Target, a STAS-like domain-containing protein from Alteromonadales: MSEGIMEYKINLAKDFSEFPFGRYKDTDGEFTGEAFREDHLRPILIKIKSEDTLLIDLADVAIGIGSSFLNESFAGAVKKGYIDKESFLKILKIKCDDDLYEKEIKEYIIDATMNKNARS

Starting binder, a 126-residue nanobody (VHH): QVQLVESGGGLVQAGGSLRLSCAASGRTSRLKRMGWFRQAQGKEREFVATIRLRDGSTYYTNSVKGRFTISRDDATNTVYLQMNSLKPEDTAIYYCAATLVPAVSQPDSLELYDYWGQGTQVTVSS

In silico complex, binder last:
């Protein structure tokens, strides 16, 4: 039993959408990368500690999660200042049948830079 | 930005029943989970029951299973705790709690919940 260690988890299909798509709510519909970041990732990322984990389970999502979605949600969290990239890479686990999404997501996080408008 | 108000507490004889209500107001559209904790005099606040708002799934501490039922009104952000077969050991201040976190392995953890009500007293006499 971990003392005070939190294991956060999000099943993308069950908790958000079986068909996540696009980047921005205004132009791409309801289940976008911006929406996922703000409604699901942010509540966790602003309270997560270095010993905690966040599992993102992608196994139940239908065909093809787009690069715009993944970038806006995961790299967007770093750009908004919700978490720094080193901390994010440490706590983030991706569950999928293969590791291609995990590599893509981590690459987007590594390439992200925090926006000047983000405040700690 | 979310306010929780409990009601329904009171004095009841052992074996009796009470139904607690928790009304959530404010920016409630992002709430993901609501639950009940309790604190007896001289003790730490402890988990009682929780319900996930998306699918209605529930989780209970062992000492209340079969006696307490958490439920929600789908039309509103109101949750209830039906407490049957009450025992003196159930005497406590009962707190409603809520979180924006969608899922976690430890739904009974105090640190999961960011919003708390003021509490309602439940007293069970022998």
């Amino acid at each position: 039993m971990s003392e005070g260690i939190m294991e956060y988890k999000i099943n993308l299909a069950k908790d958000f959408s079986e068909f996540p798509f696009g980047r921005y709510k205004d132009t791409d519909g309801e289940f976008t990368g911006e929406a996922f970041r703000e409604d699901h990732l942010r509540p966790i990322l602003i309270k997560i500690k270095s010993e905690d984990t966040l599992l993102i389970d992608l196994a139940d999502v239908a065909i093809g999660i787009g690069s715009s979605f993944l970038n806006e949600s995961f790299a967007g969290a770093v750009k908004k200042g919700y978490i720094d990239k080193e901390s994010f890479l440490k706590i983030l686990k991706i569950k999928c049948d293969d590791d291609l999404y995990e590599k893509e997501i981590k690459e987007y996080i590594i390439d992200a830079t925090m926006n000047k408008n983000a405040r700690s | 930005q979310v306010q929780l108000v409990e009601s329904g507490g009171g004095l009841v004889q052992a074996g009796g029943s009470l139904r607690l209500s928790c009304a959530a107001s404010g920016r409630t559209s992002r709430l993901k989970r609501m639950g009940w904790f309790r604190q007896a005099q001289g003790k730490e606040r402890e988990f009682v029951a929780t319900i996930r708002l998306r699918d209605g799934s529930t989780y209970y501490t062992n000492s209340v299973k079969g006696r307490f039922t958490i439920s929600r009104d789908d039309a509103t952000n109101t949750v209830y705790l039906q407490m049957n077969s009450l025992k003196p050991e159930d005497t406590a201040i009962y707190y409603c709690a809520a979180t924006l976190v969608p899922a976690v392995s430890q739904p009974d953890s105090l640190e999961l919940y960011d919003y708390w009500g003021q509490g309602t007293q439940v007293t069970v006499s022998s």

The site comprised a target strand (E7 to I10), a helical stretch (E38 to K47) and nearby loop residues, including M6, K14, D15 and K49. The binder's CDR3 ran along the strand and against the helix, while CDR1 reached target D39 and CDR2 reached target D15. Numbering is sequential along each chain, without an antibody scheme.

All structures and effects described here were computed rather than measured. Each round changed the parent sequence, meaning the best design up to that point, and was compared with it.

## Round 1: R54→L

Once R54→L was made in CDR2, the binder was predicted to grip the target about as tightly as the parent sequence, which was retained. Arginine had hydrogen-bonded to the backbone of target K14 and D15, whereas leucine only grazed them. Those bonds apparently added little here.

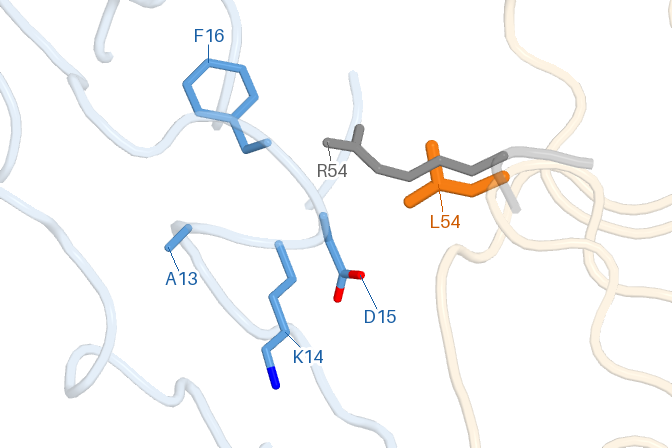
R54→L near target K14 and D15, with the old side chain gray, the new one orange and target residues blue. In every panel, a dashed line is a polar contact in that particular model; the text goes by what most predictions agree on, which may be fewer bonds.

## Round 2: P102→N

The P102→N form was predicted to grip more tightly, and it became the parent sequence. This CDR3 proline had rested against target I10, H40 and I44, while asparagine hydrogen-bonded to target D15. In this setting the polar contact may have outweighed the lost packing and the loss of binder K32's salt bridge to target D39.

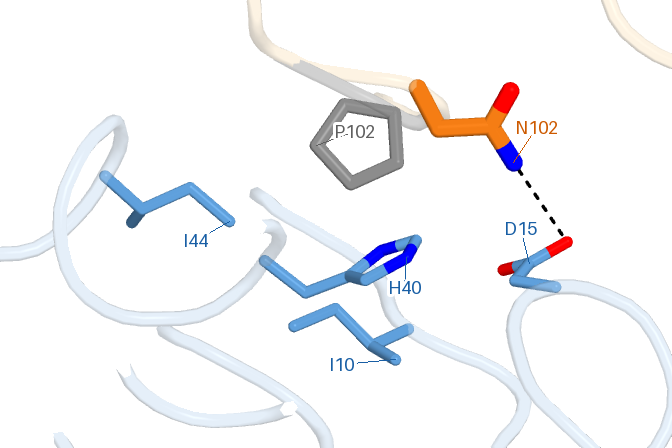
P102→N with target I10, D15, H40 and I44.

## Round 3: R54→M, V101→Y, V104→L

Together, R54→M, V101→Y and V104→L left predicted binding far weaker, with no reliable placement on the target, and were dropped. Binder R54 had touched target D15, both valines had touched target Y8, and V101 had also met target P43 and I44. Larger CDR3 side chains may have crowded this surface, but no single change could be blamed.

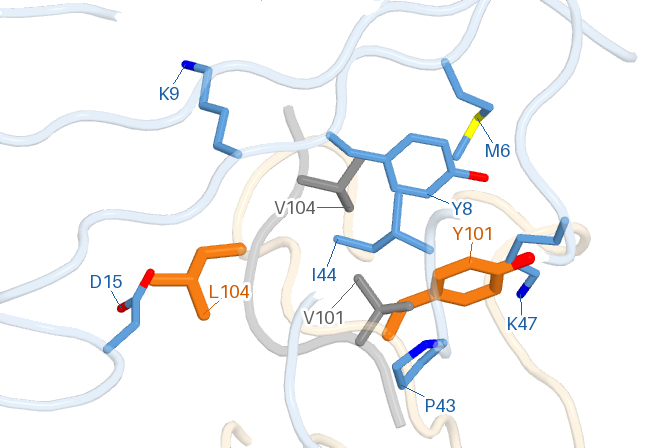
V101→Y and V104→L laid onto the parent's pose, near target Y8, P43 and I44.

## Round 4: S105→R, Q106→M

With S105→R and Q106→M in CDR3, the modelled grip was looser, and the parent sequence stood. Arginine formed a salt bridge with target E7, and methionine kept glutamine's contact with target M6. However, both positions lost their hydrogen bonds to the E7 backbone, and binder A103 lost its backbone pairing with target K9. The salt bridge seemed a poor exchange for pairing along the strand.

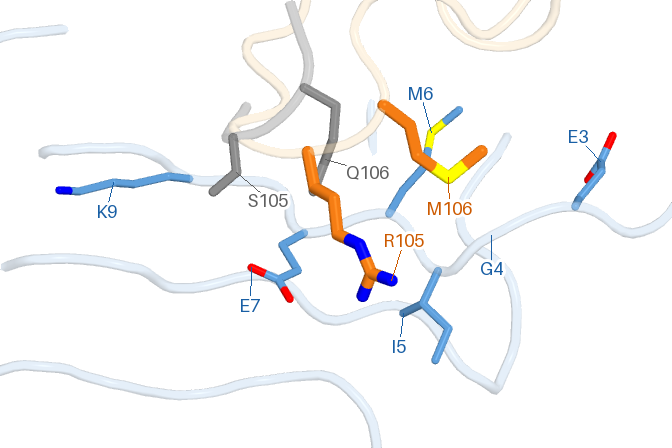
S105→R and Q106→M beside target M6, E7 and K9.

## Round 5: V101→F

The V101→F form was predicted to grip far less tightly and was discarded. Valine had nestled among target Y8, P43 and I44, but phenylalanine gave no dependable complex. The ring was probably too large for this hydrophobic space between strand and helix.

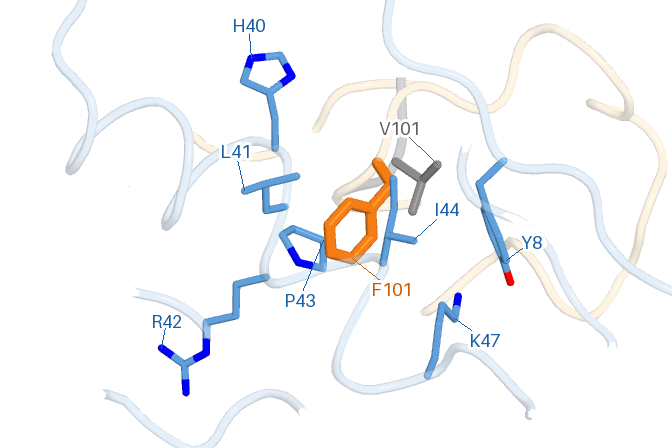
V101→F laid onto the parent's pose, among target Y8, P43 and I44.

## Round 6: K32→F, A103→S

The pair K32→F and A103→S left the binder with far weaker predicted binding and no trustworthy pose, so neither was kept. In CDR1, K32 had only skimmed target D39 and H40, while in CDR3, A103 had lain against target K9 and paired with its backbone. Serine can normally make the same backbone bond, so the old contacts did not readily explain the drop.

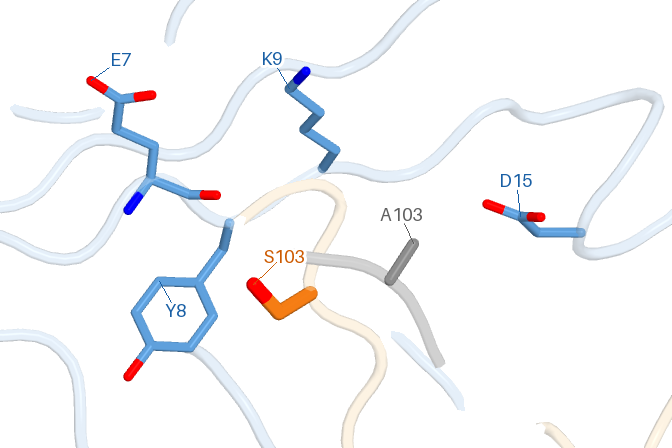
A103→S laid onto the parent's pose, near target K9 and D15.

## Round 7: A103→N, E111→Y

Once A103→N and E111→Y were made in CDR3, the predicted grip was far tighter, and both entered the parent sequence. Asparagine preserved alanine's contacts with target K9 and added a hydrogen bond to target D15. Tyrosine lay against target E3, giving up glutamate's backbone bond to target K47 and salt bridge to target K49. Binder K32 also regained its salt bridge with target D39. Either change, or both, could have driven the gain.

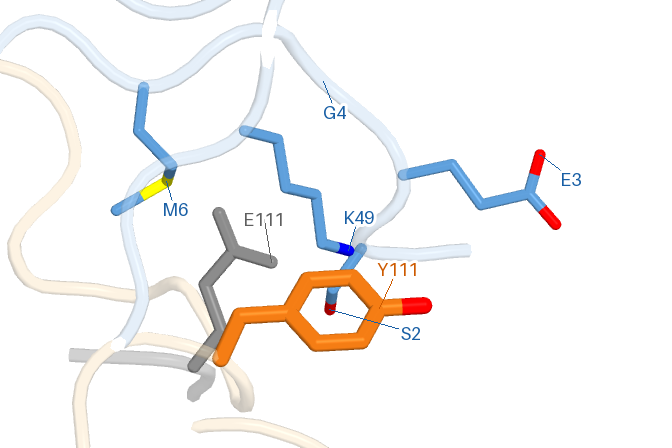
E111→Y near target E3, M6 and K49.

## Round 8: D108→T

The D108→T form gripped far less tightly in the prediction and was set aside. Neither residue at this CDR3 position made a lasting target contact, yet the pose shifted. Binder K32, R54 and V104 lost contacts with target D39, D15 and E7, respectively. Aspartate may have helped hold the loop in shape.

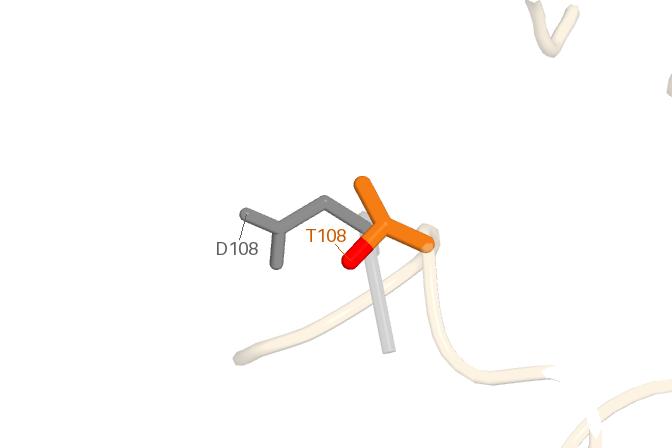
D108→T, with no target residue close enough to be drawn.

## Round 9: N102→P

Reverting with N102→P left predicted binding weaker, and the parent sequence was unchanged. Asparagine had by now only brushed target D15, but proline found no stable contact at all, failing to recover its original packing. Binder N103 and S105 gained bonds to the target strand's backbone, while K32, R54 and V104 lost the same contacts as in round 8. Those losses may have outweighed the gains.

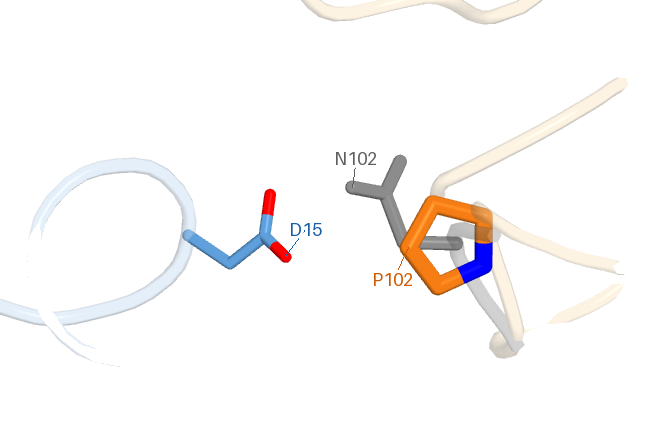
N102→P near target D15.

## Round 10: R54→L, N102→P

When R54→L and N102→P were combined, the binder was expected to grip far more loosely, and the pair was rejected. Proline again sat clear of the target, and leucine gave up arginine's bonds to the backbone of target K14 and D15. Binder S105 also lost its bond to the target E7 side chain. Set beside round 9, this suggested that arginine mattered more when proline was out of place.

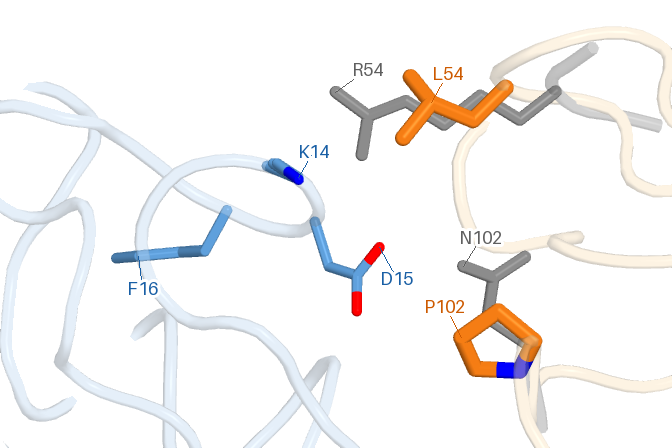
R54→L and N102→P near target K14, D15 and F16.

## Round 11: R33→I, R54→L, N102→P

The form carrying R33→I, R54→L and N102→P was predicted to grip more tightly, and it became the parent sequence. Proline settled back against target I10, H40 and I44, and leucine lay against target D15 without arginine's hydrogen bonds. Binder R52 gained a salt bridge to target D15 as N103 lost its bond there, while V101 and Y111 gained contacts with target K47.

Only R33→I in CDR1 separated this design from round 10, so it accounted for the difference between them. Neither residue there contacted the target steadily, so isoleucine presumably acted indirectly, perhaps by helping CDR3 to seat.

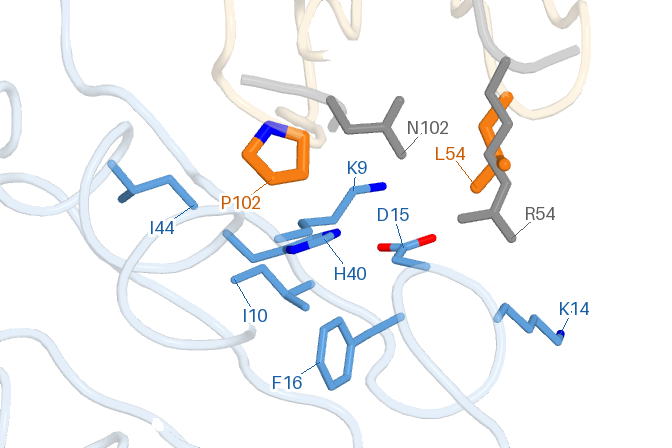
R54→L and N102→P with target I10, D15, H40 and I44.

## Round 12: S105→P

S105→P left predicted binding far weaker and was not adopted. Serine had hydrogen-bonded to both the backbone and side chain of target E7. Proline touched target M6, E7 and Y8, but it has neither a backbone NH nor a hydroxyl, and those bonds vanished. Binder N103 also lost its backbone pairing with target K9, suggesting that the disruption spread along the strand.

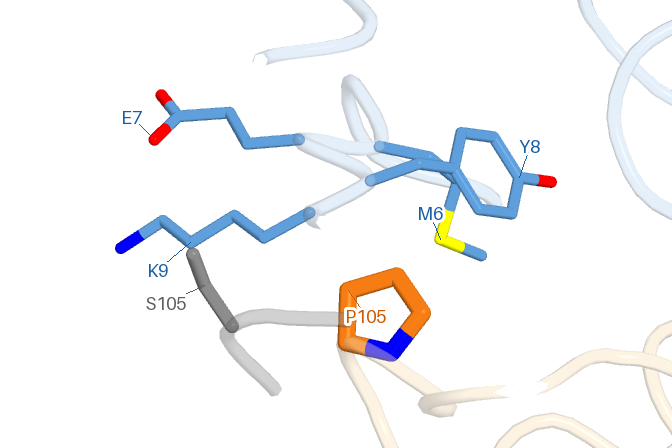
S105→P beside target M6, E7, Y8 and K9.

## Round 13: R30→K, L112→F

With R30→K in CDR1 and L112→F in CDR3, the computed grip was far looser, and the parent sequence stayed. Lysine kept the salt bridge to target D39 but came close to the like charge of target K25. Phenylalanine still touched target M6 and gained a backbone bond to target K47, while binder V101 and Y111 each lost a contact with that residue. Repulsion, bulk or both may have been responsible.

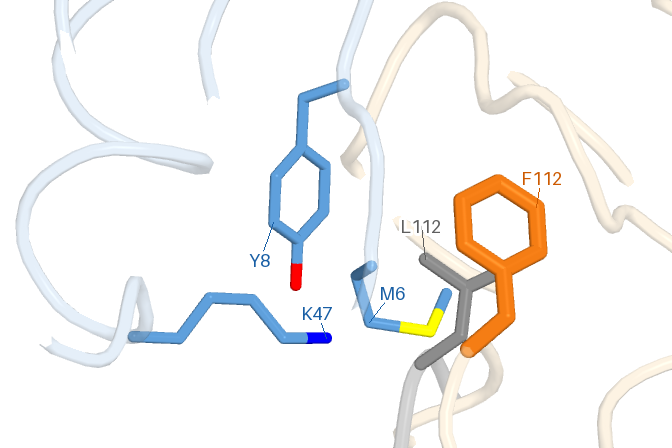
L112→F near target M6, Y8 and K47.

## Round 14: L54→F, L110→I

The form with L54→F and L110→I was predicted to grip less tightly and was dropped. Phenylalanine lost leucine's contact with target D15 and only grazed target K14, while position 110 in CDR3 stayed off the target. Binder Q106 gained contacts with target E7, but V101 left target K47 and P102 left target I10. This poorer packing may explain the decline, though neither change was tested alone.

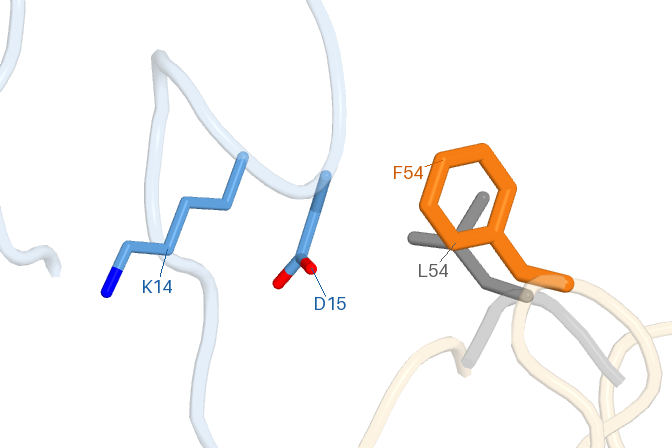
L54→F near target K14 and D15.

## Round 15: L100→V, N103→L, S105→I

The CDR3 changes L100→V, N103→L and S105→I left predicted binding far weaker, with no credible pose, and were discarded. Binder L100 had covered target P43, while N103 and S105 had paired with target K9 and E7. Greasy side chains plausibly suited those charged neighbors poorly, although shortening L100 could also have contributed.

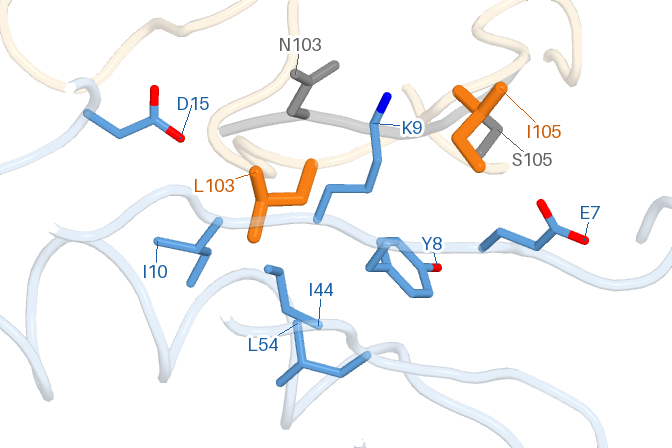
N103→L and S105→I laid onto the parent's pose, near target E7, K9 and D15.

## Round 16: L54→F, S109→F, L112→K

Once L54→F, S109→F and L112→K were made, the predicted grip was far looser and no pose could be trusted, so the parent sequence remained. Binder L54 had touched target D15, and S109 and L112 had both touched target M6. A large ring and a charge beside that methionine may have spoiled the fit, but the effects could not be separated.

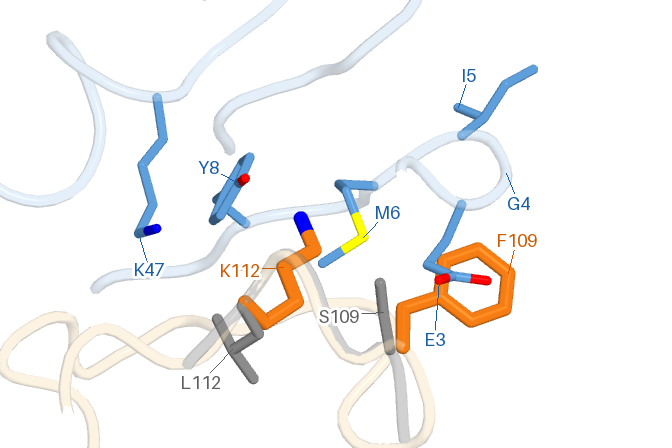
S109→F and L112→K laid onto the parent's pose, near target M6, Y8 and K47.

## Round 17: V101→Y

The V101→Y form was predicted to grip far less tightly and was rejected. Valine had fitted among target Y8, P43, I44 and K47, whereas tyrosine yielded no reliable complex. As in rounds 3 and 5, the space appeared too small for an aromatic ring.

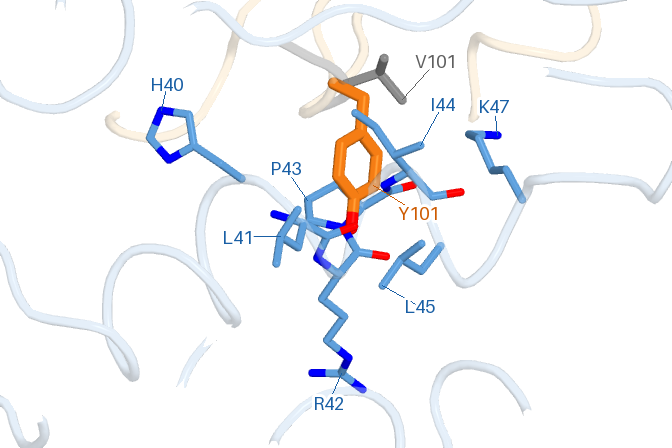
V101→Y laid onto the parent's pose, near target P43, I44 and K47.

## Round 18: N103→A, L110→E, Y111→E

Together, N103→A, L110→E and Y111→E left predicted binding far weaker and were not carried forward. Alanine kept the backbone pairing with target K9 but lost the packing, and E110 made no lasting contact. Binder E111 kept its backbone bond to target K47 but lost tyrosine's bond to that residue's backbone and its packing against target K47 and K49. Undoing round 7's changes was a likely cause, though the added charge at 110 may also have mattered.

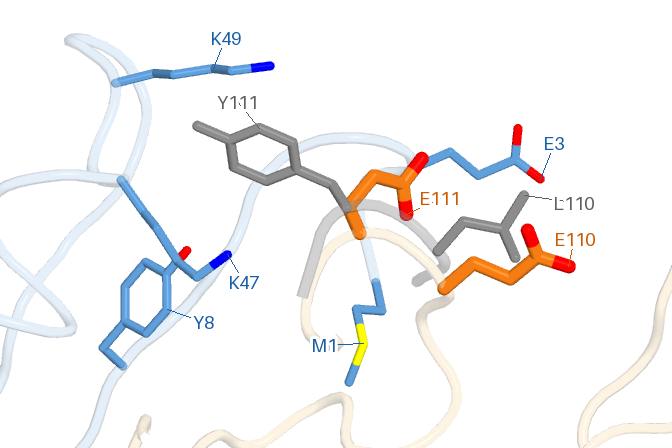
L110→E and Y111→E near target E3, K47 and K49.

## The final design and what the target favored

The best design overall came from round 11: QVQLVESGGGLVQAGGSLRLSCAASGRTSRLKIMGWFRQAQGKEREFVATIRLLDGSTYYTNSVKGRFTISRDDATNTVYLQMNSLKPEDTAIYYCAATLVPNVSQPDSLYLYDYWGQGTQVTVSS

It differed from the start by R33→I, R54→L, A103→N and E111→Y, with P102 restored. It was predicted to bind far more tightly than the start, through a confidently modelled interface.

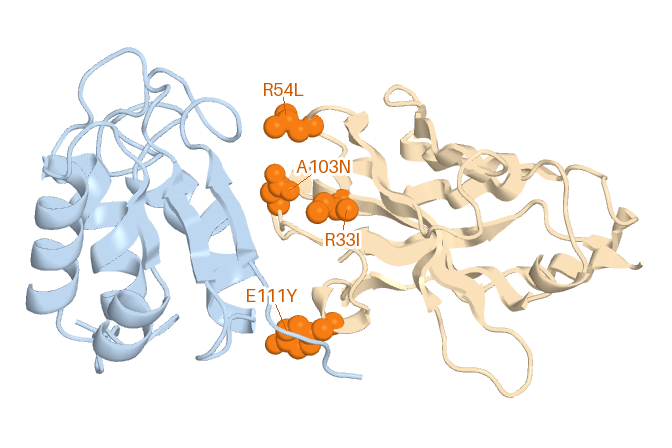
The final complex, with the target pale blue, the binder pale orange and side chains that differ from the start as orange spheres.

The predictions favored a CDR3 that paired with the target strand and filled the space beside the helix. Polar binder residues N103 and S105 paired with target K9 and E7, while compact, nonpolar V101 fitted among target Y8, P43, I44 and K47. Binder L100 covered target P43, and P102 suited target I10, H40 and I44 in the design carrying I33. Further along, binder S109 and L112 met target M6, and Y111 lay against target K47 and K49. Around this core, binder R30, R52 and D114 supplied opposite charges to target D39, D15 and K47, respectively.

The predictions argued most clearly against aromatic rings at binder position 101, proline at 105 and threonine in place of D108. Designs with other large side chains at 105, or extra bulk or charge near target M6, also fared poorly, though always with several changes at once. Positions 33 and 108 mattered without steady target contact, so the predictions also favored keeping isoleucine and aspartate there.